User: I have a nanobody designed against the addiction module toxin RelE from Hyphomicrobiales. How does it sit on its target?

Target sequence: MPRLVLSRQAARFLEALPTKQARQIAEKIAALAENPDAPASEPLRGYAPMRRLKAGEFRIVFVVEQDVLEIRLIGKRNDDEIYKALARALRK

Starting nanobody: QVQLVESGGGLVQAGGSLRLSCAASGRTSDKYSVGWFRQAPGKEREIVGAINVLFNLTYYADSVRGRVTISRDYAQNTVYLQMNSLKPEDTAVYYCAAARLAGWDYGRFEKIARYWGQGTQVTVSS

Computed backbone of the complex, before any changes:
């Protein structure tokens, strides 16, 4: 299984959620860690090699390189907010 | 605040087993990671393993080579370290530590752990 790494933003997002919603997201991430090549995710448009996974009303942006699964961002299904957060993170 | 109390340490013969407990009190949730560390006299503190309870994922250091298991009791808000096939080199003070969810990467866990227990002595005789 790859090593799981959460970005600061992803961790803060999960910490702020009610436990039930955080578990919903965590179950999807754990399943992804067991099978990172599974076709449930899709490329994140314009941000290769990043991929996006749906978890109910939430979206999980991640990358898998070598033996690391890095969760870069977690947000709601508002695509504009996901891209705004990515642009901020990449400039820094 | 979270307070951590280790228990279950003691003297055991080589080849024996011991279960350590890390009981948490105060404001706790599934969004904490708990790590087990040990420090032998004159040596640097080293990670033994960790559990991220939200993801139900565990990590173990190579030095314990499949001899330890970390588990959680939801009802008791307690994390356990089961150690088997103990060797004299396992003699150390064992600490549990807790970090917010962001600190679950084991390589950074010690730096970002916010709460530490006082430790419990494990002594393995030959």
């Amino acid at each position: 299984m790859p090593r799981l790494v959460l970005s600061r933003q992803a961790a803060r997002f999960l910490e702020a959620l009610p436990t039930k919603q955080a578990r919903q997201i965590a179950e999807k991430i754990a399943a992804l860690a067991e099978n990172p090549d599974a076709p449930a995710s899709e490329p994140l448009r314009g941000y290769a090699p990043m991929r996006r996974l749906k978890a109910g009303e939430f979206r999980i942006v991640f990358v898998v390189e070598q033996d690391v699964l890095e969760i870069r961002l977690i947000g709601k299904r508002n695509d504009d907010e996901i891209y705004k957060a990515l642009a901020r993170a990449l400039r820094k | 605040q979270v307070q951590l109390v280790e228990s279950g340490g003691g003297l055991v013969q080589a080849g024996g087993s011991l279960r350590l407990s890390c009981a948490a009190s105060g404001r706790t949730s599934d969004k904490y990671s708990v790590g087990w560390f040990r420090q032998a006299p004159g040596k640097e503190r080293e990670i033994v393993g960790a559990i991220n309870v939200l993801f139900n994922l565990t990590y173990y250091a190579d030095s314990v080579r499949g001899r330890v298991t970390i588990s959680r009791d939801y009802a008791q808000n307690t994390v356990y370290l089961q150690m088997n096939s103990l060797k004299p080199e396992d003699t150390a003070v064992y600490y549990c530590a807790a970090a917010r969810l962001a600190g679950w990467d084991y390589g950074r866990f010690e730096k970002i752990a916010r709460y530490w227990g006082q430790g419990t002595q494990v002594t393995v005789s030959s």

Reply: All structures and outcomes here are computed predictions, with no experimental check behind them. Numbering runs sequentially along each chain, without an antibody scheme.

In CDR1, the binder's D30 rests against target T19 and forms a salt bridge with R23, while K31 hydrogen-bonds to the backbone of target L14, E15 and L17. In CDR2, L54 lies against the target's helical A22, R23 and A26, and F55 meets a hydrophobic patch of L4, L6, A26 and I29.

In CDR3, R100 leans on target E15, and L101 covers L6, L14 and E15. W104 lies along the target's strand at L4 and L6, and D105 pairs with target R3. This design is the first template, and any variant that beats it takes its place.

User: Would the L54->R variant outcompete the template for the target?

Reply: No, it is predicted to lose. The binder's leucine fits against target A22, R23 and A26, and with arginine the complex has no dependable placement. A long, charged side chain may suit this small nonpolar surface poorly, especially beside the positive R23.

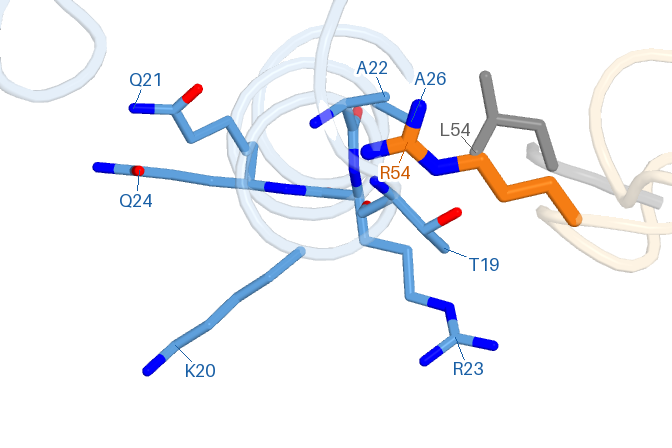
L54->R laid onto the template's pose near target A22, R23 and A26, with the old side chain gray, the new one orange and target residues blue. Throughout, dashed lines are the polar contacts of just the one model drawn; the text counts only contacts that most of the models share.

User: If the template acquires F55->Y and A102->G, which way does binding move?

Reply: Sharply downward, by prediction. The binder's F55 sits among target L4, L6, A26 and I29, and A102 grazes A11 and E15; the variant's pose is uncertain. Tyrosine could bring a hydroxyl into a greasy site and glycine could loosen CDR3, but their effects can't be separated.

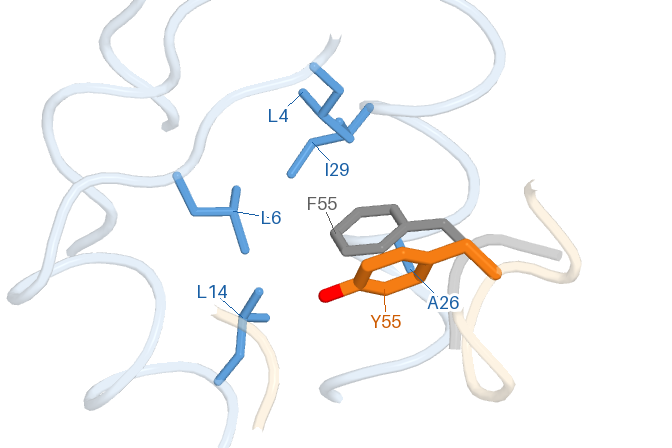
F55->Y laid onto the template's pose among target L4, L6, L14, A26 and I29.

User: True or false: compared with the template, L101->N changes binding very little.

Reply: False; predicted binding deteriorates. This CDR3 leucine covers target L6, L14 and E15, and its backbone hydrogen-bonds to E15. Asparagine leaves no reliable pose, perhaps because a shorter, polar side chain cannot supply the same nonpolar shape.

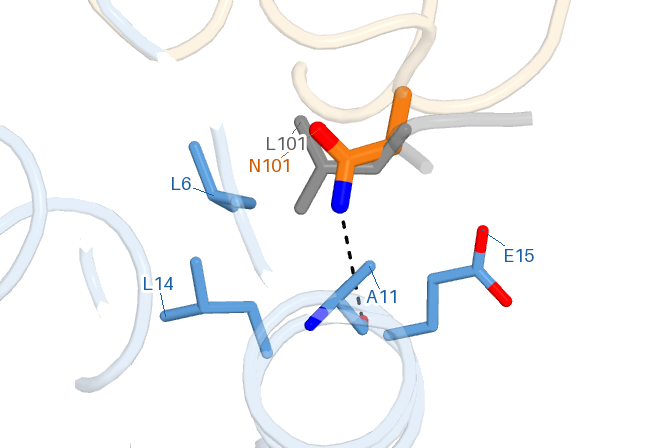
L101->N beside target L6, A11, L14 and E15.

User: Does the variant with K31->I and G103->N hold the target more tightly?

Reply: Yes, its modelled grip is much tighter, and it becomes the template. The binder shifts position. K31's bonds to the target backbone go, and I31 uses its own backbone to hydrogen-bond to target R23. In CDR3, N103 reaches target L6 and A11, where glycine had no lasting contact.

Elsewhere, the binder's S29 backbone bonds to R23, D30 to T19, and R100 to the E15 backbone. The price is D30's salt bridge, L54's contact with A22 and L101's with L14. The new seating may explain the gain, but neither mutation can be credited alone.

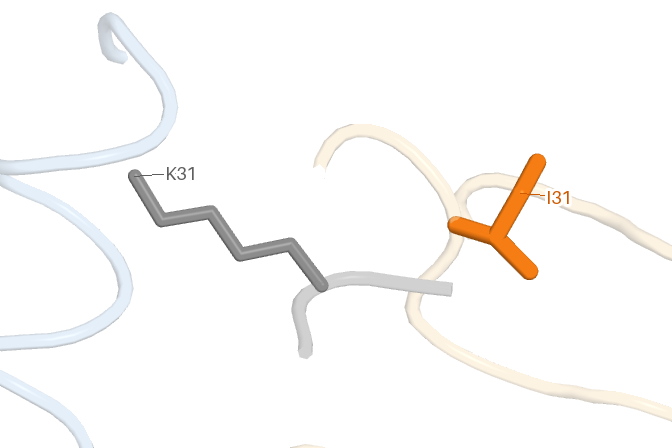
K31->I, with the old binder laid onto the new pose and no target residue near enough to draw.

User: Would R108->E outcompete this new template?

Reply: Yes, it is predicted to win, and it is carried forward. The binder's R108, in CDR3, forms a salt bridge with target E15 but also sits near the like-charged R12. Glutamate makes no persistent target contact, while F55 adds target L14 to its partners. Relieving repulsion from R12 may be worth more than the lost bridge.

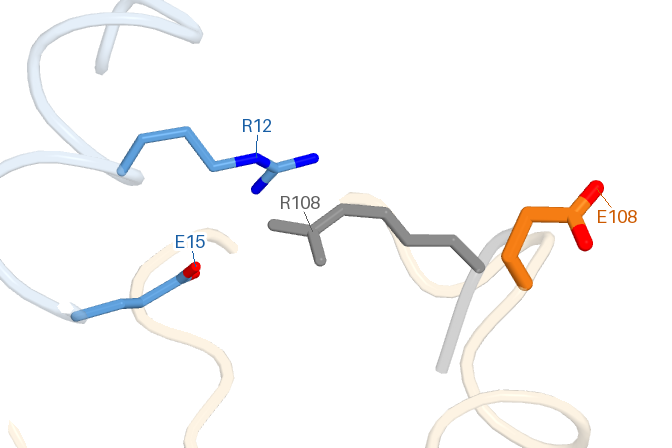
R108->E near target R12 and E15.

User: Suppose the template takes on D30->H. Where does binding go?

Reply: Steeply down, in the prediction. The binder's D30 hydrogen-bonds to target T19, whereas histidine bonds to the L17 backbone and the pose moves. The binder's Y32 takes over T19, but S29 loses target R23, and R100 loses L17 and T19. The small aspartate seems to keep this network aligned.

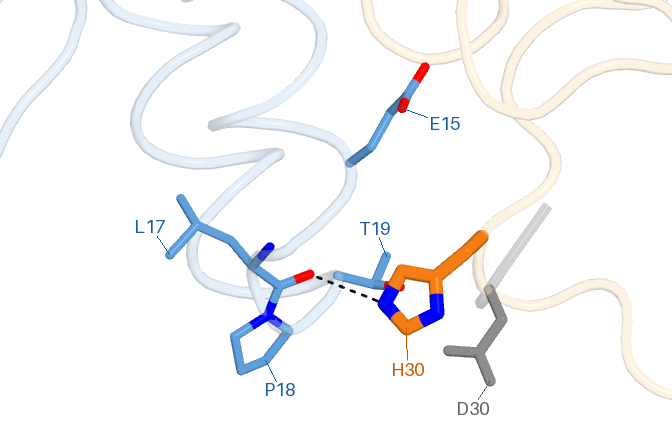
D30->H near target E15, L17, P18 and T19.

User: True or false: F55->P with R100->S makes little difference.

Reply: False; computed binding falls heavily, and no clear pose emerges. Proline cannot match the reach of the binder's F55 into the hydrophobic patch. Serine is probably too short to replace R100's bonds to target T19 and the E15 and L17 backbone. Either loss could be responsible.

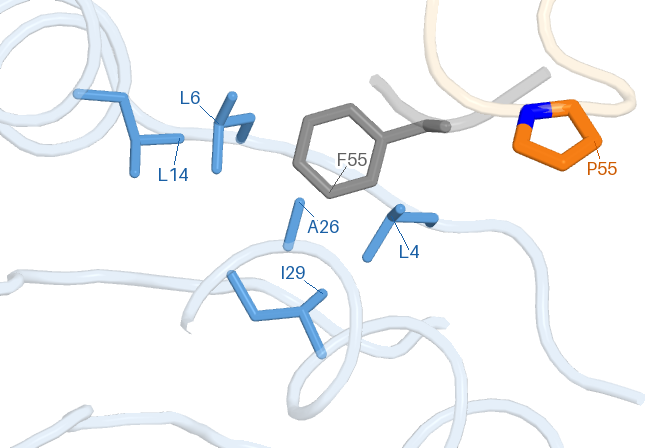
F55->P laid onto the template's pose among target L4, L6, L14, A26 and I29.

User: Is the grip tighter with L54->I and L101->D?

Reply: No, it is predicted to loosen greatly. In the template, L54 lies against target R23 and A26, and L101 now only brushes E15. The variant cannot be placed with confidence. Isoleucine branches closer to the backbone, and aspartate puts a negative charge near E15, so both are suspects.

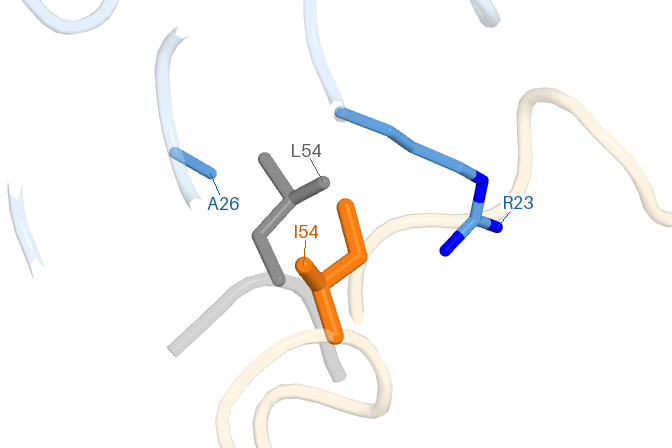
L54->I laid onto the template's pose beside target R23 and A26.

User: Would L54->F alone beat the template?

Reply: No, it is expected to lose by a wide margin. Leucine's fit against target R23 and A26 gives way to an unresolved pose. Phenylalanine is also hydrophobic, which suggests that this spot on the helix selects for size and shape too.

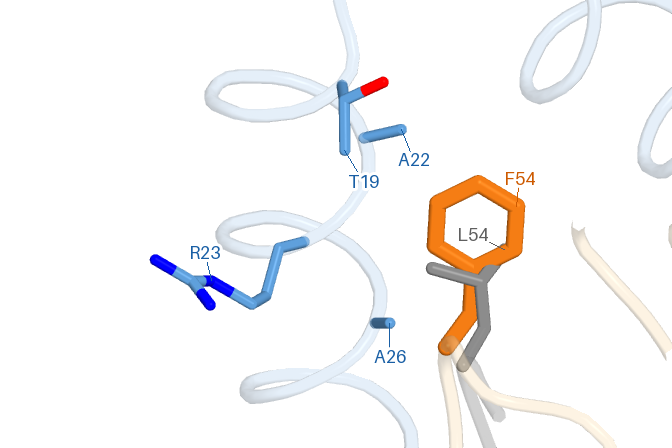
L54->F near target T19, A22, R23 and A26.

User: If the template acquires F55->V and R100->Y, which direction does binding take?

Reply: Far downward, as modelled, with no trustworthy pose. Valine offers the hydrophobic patch much less surface than the binder's F55, and tyrosine lacks the guanidinium group with which R100 can donate hydrogen bonds around target E15, L17 and T19. Their shares of the loss are unknown.

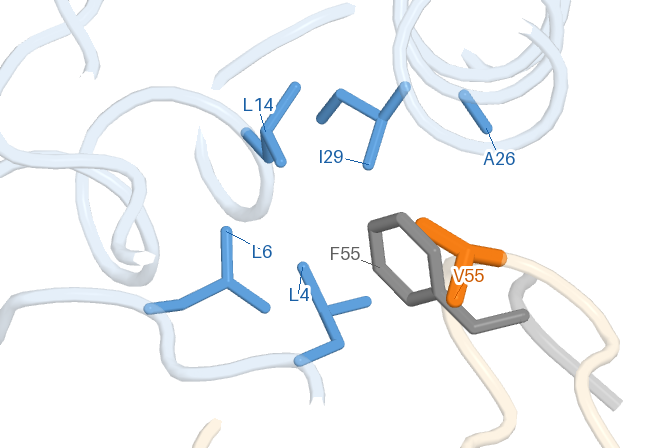
F55->V among target L4, L6, L14, A26 and I29.

User: True or false: D30->Y leaves binding about where it is.

Reply: False; predicted binding is much weaker. Tyrosine gives up the bond to target T19 and finds no stable partner. The binder moves as it does with histidine: Y32 picks up T19, while S29 loses R23 and R100 loses L17 and T19. A ring here apparently upsets the arrangement that aspartate supports.

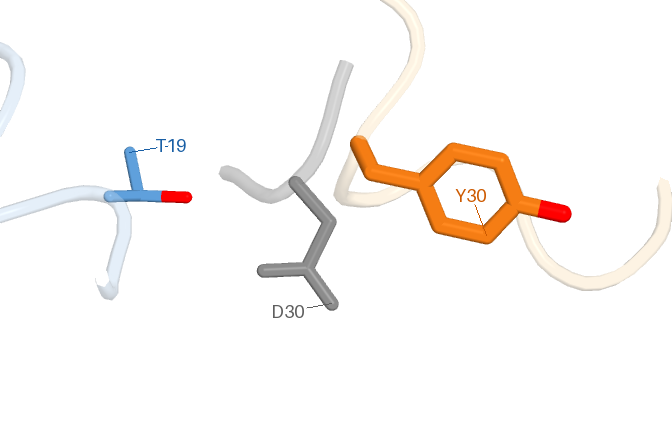
D30->Y beside target T19.

User: Does the L101->K variant hold on more firmly?

Reply: No, its computed hold is far looser. The binder's leucine only skims target E15, and although lysine might seem a natural partner for that acid, no convincing pose results. So light a contact doesn't explain the loss; leucine may help shape CDR3.

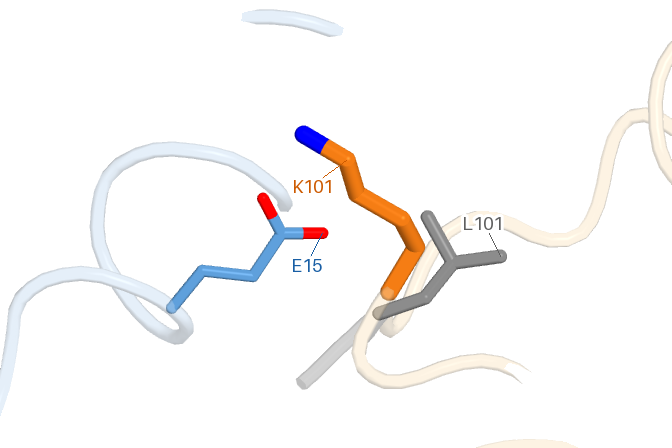
L101->K beside target E15.

User: Would F55->M outcompete the template?

Reply: No, it is predicted to fall well behind. Methionine keeps target L4, L6, A26 and I29 but misses L14. The binder's L57 gains contact with L4, while W104 loses L4 and L6. A flexible chain seems to fill the patch less well than the flat ring, with effects that reach CDR3.

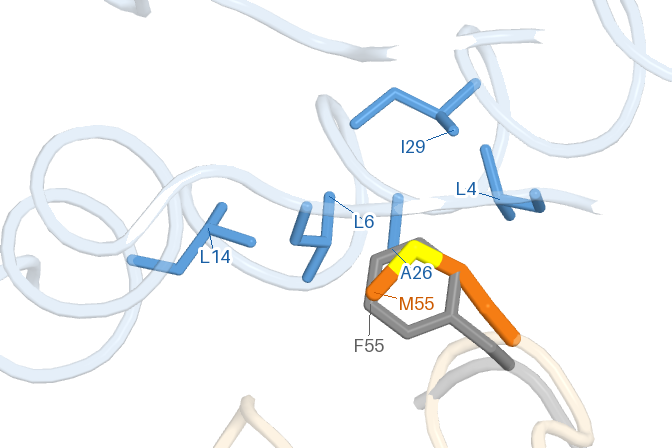
F55->M among target L4, L6, L14, A26 and I29.

User: What happens to binding if the template gains Y32->R and F55->L?

Reply: It is expected to drop a long way. The binder's Y32, in CDR1, lightly borders target L14, E15, L17, T19 and A22, and F55 fills the neighbouring patch. With both rings replaced, the pose is undetermined, and this variant can't show which matters more.

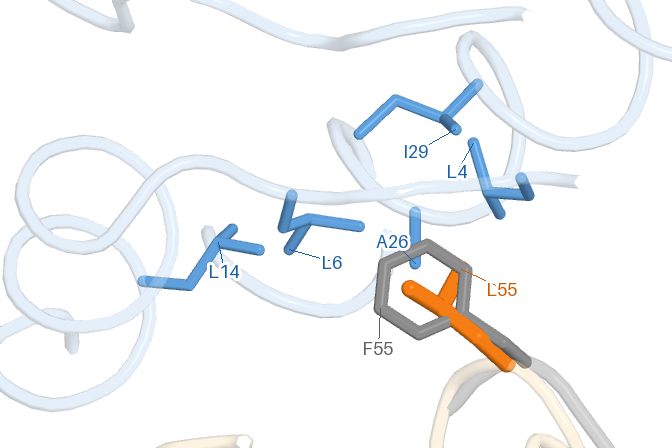
F55->L among target L4, L6, L14, A26 and I29.

User: True or false: L101->I changes binding very little.

Reply: False; modelled binding declines. Both side chains merely graze target E15, so the contacts offer no explanation. A preference for leucine's shape within the binder's own loop would fit this and the other replacements here.

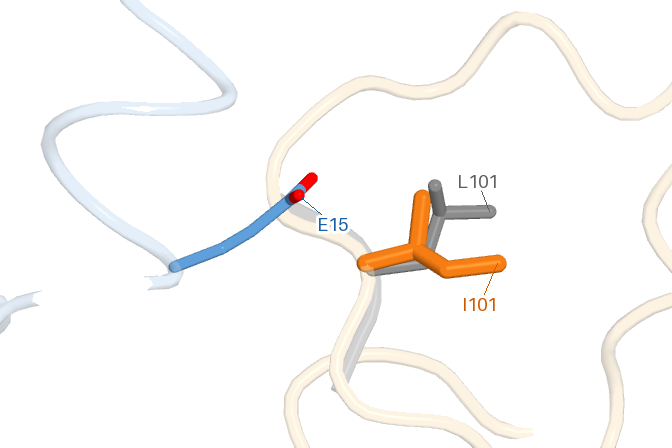
L101->I beside target E15.

User: Does F55->L by itself tighten the grip?

Reply: No, the predicted grip is much weaker. Like methionine, leucine retains target L4, L6, A26 and I29 but not L14. The binder's Y32 and L57 pick up E15 and L4, respectively, but L54 loses A26, A102 loses L14 and W104 loses L4. This mutation is costly even without Y32->R, again suggesting that the site needs phenylalanine's breadth.

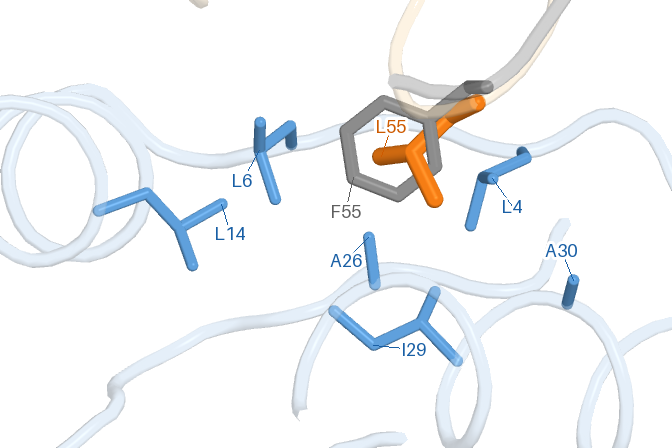
F55->L among target L4, L6, L14, A26, I29 and A30.

User: Would the L54->P variant win against the template?

Reply: No, it is predicted to lose badly, and its placement is unreliable. Proline probably cannot reproduce leucine's fit against target R23 and A26, and it may distort the CDR2 backbone right beside the binder's F55.

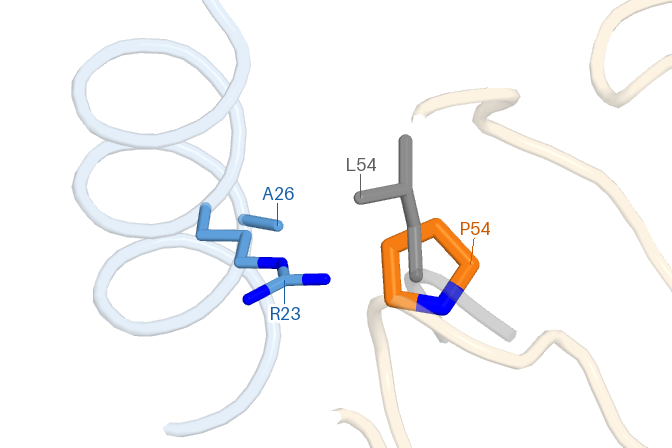
L54->P beside target R23 and A26.

User: With Y32->D and A102->L in the template, which way does binding go?

Reply: Strongly downward, by prediction, with no settled pose. The binder's A102 nestles against target A11, L14 and E15 and bonds to E15 through its backbone, so leucine may crowd the spot. Aspartate swaps Y32's ring for a negative charge near E15. Either or both could be at fault.

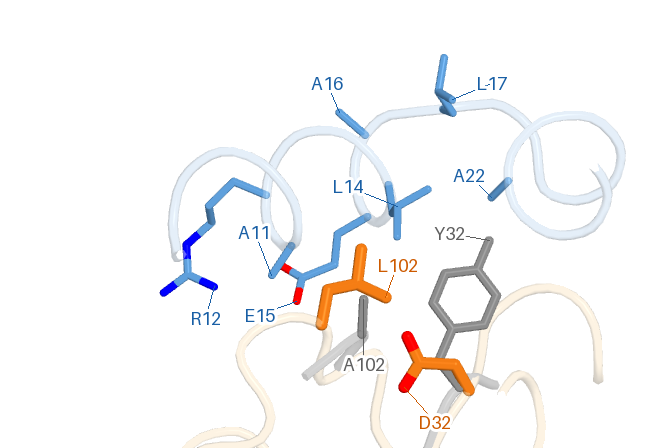
A102->L and Y32->D laid onto the template's pose near target A11, L14, E15, L17 and A22.

User: True or false: Y106->P has little effect on binding.

Reply: False; computed binding weakens. Neither residue at this CDR3 position keeps in contact with the target. The binder's N103 gains a hydrogen bond to the target L6 backbone, but W104 loses L4 and L6. Proline may bend the loop and draw the tryptophan off the strand.

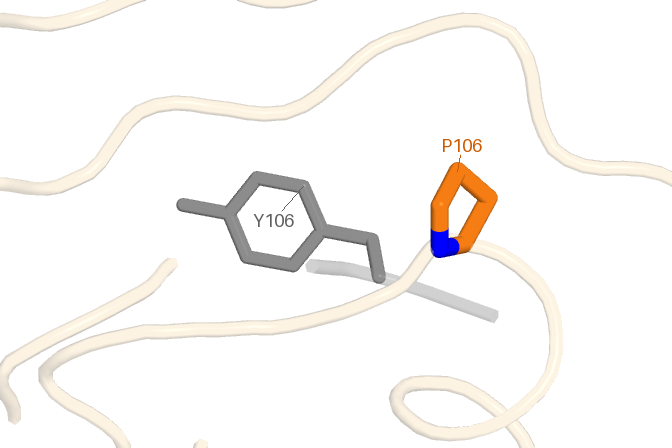
Y106->P, with no target residue near enough to draw.

User: Which design comes out best overall?

Reply: The template carrying K31->I, G103->N and R108->E. It is predicted to bind far better than the start, and its interface is modelled with confidence.

Final nanobody: QVQLVESGGGLVQAGGSLRLSCAASGRTSDIYSVGWFRQAPGKEREIVGAINVLFNLTYYADSVRGRVTISRDYAQNTVYLQMNSLKPEDTAVYYCAAARLANWDYGEFEKIARYWGQGTQVTVSS

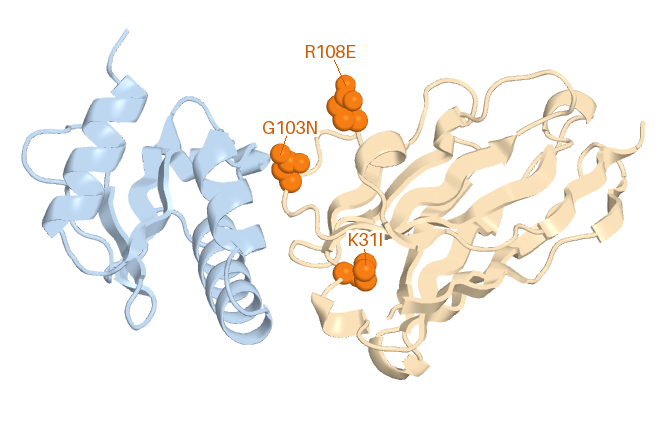
The whole final complex, with the target pale blue, the binder pale orange and side chains that differ from the start as orange spheres.

User: So what does this target want from a binder?

Reply: The predictions favor well-fitted hydrophobic side chains in CDR2: phenylalanine at 55 for the patch of target L4, L6, L14, A26 and I29, and leucine at 54 against R23 and A26. From CDR3, W104 covers the strand from L4 to L6, the small A102 fits against A11, L14 and E15, and N103 meets A11.

On the polar side, they favor aspartate at 30 for target T19, with the S29 backbone bonding to R23 and R100 bonding to T19 and the E15 and L17 backbone. The evidence for R100, A102 and the I31 and N103 pair comes only from combined mutations, and W104 and S29 are supported by contacts alone.

They disfavor arginine at binder position 108 near target R12, rings at 30, proline at 106, and even conservative swaps at 55 or 101. Leucine at 101 is worth keeping although it has little contact with the target.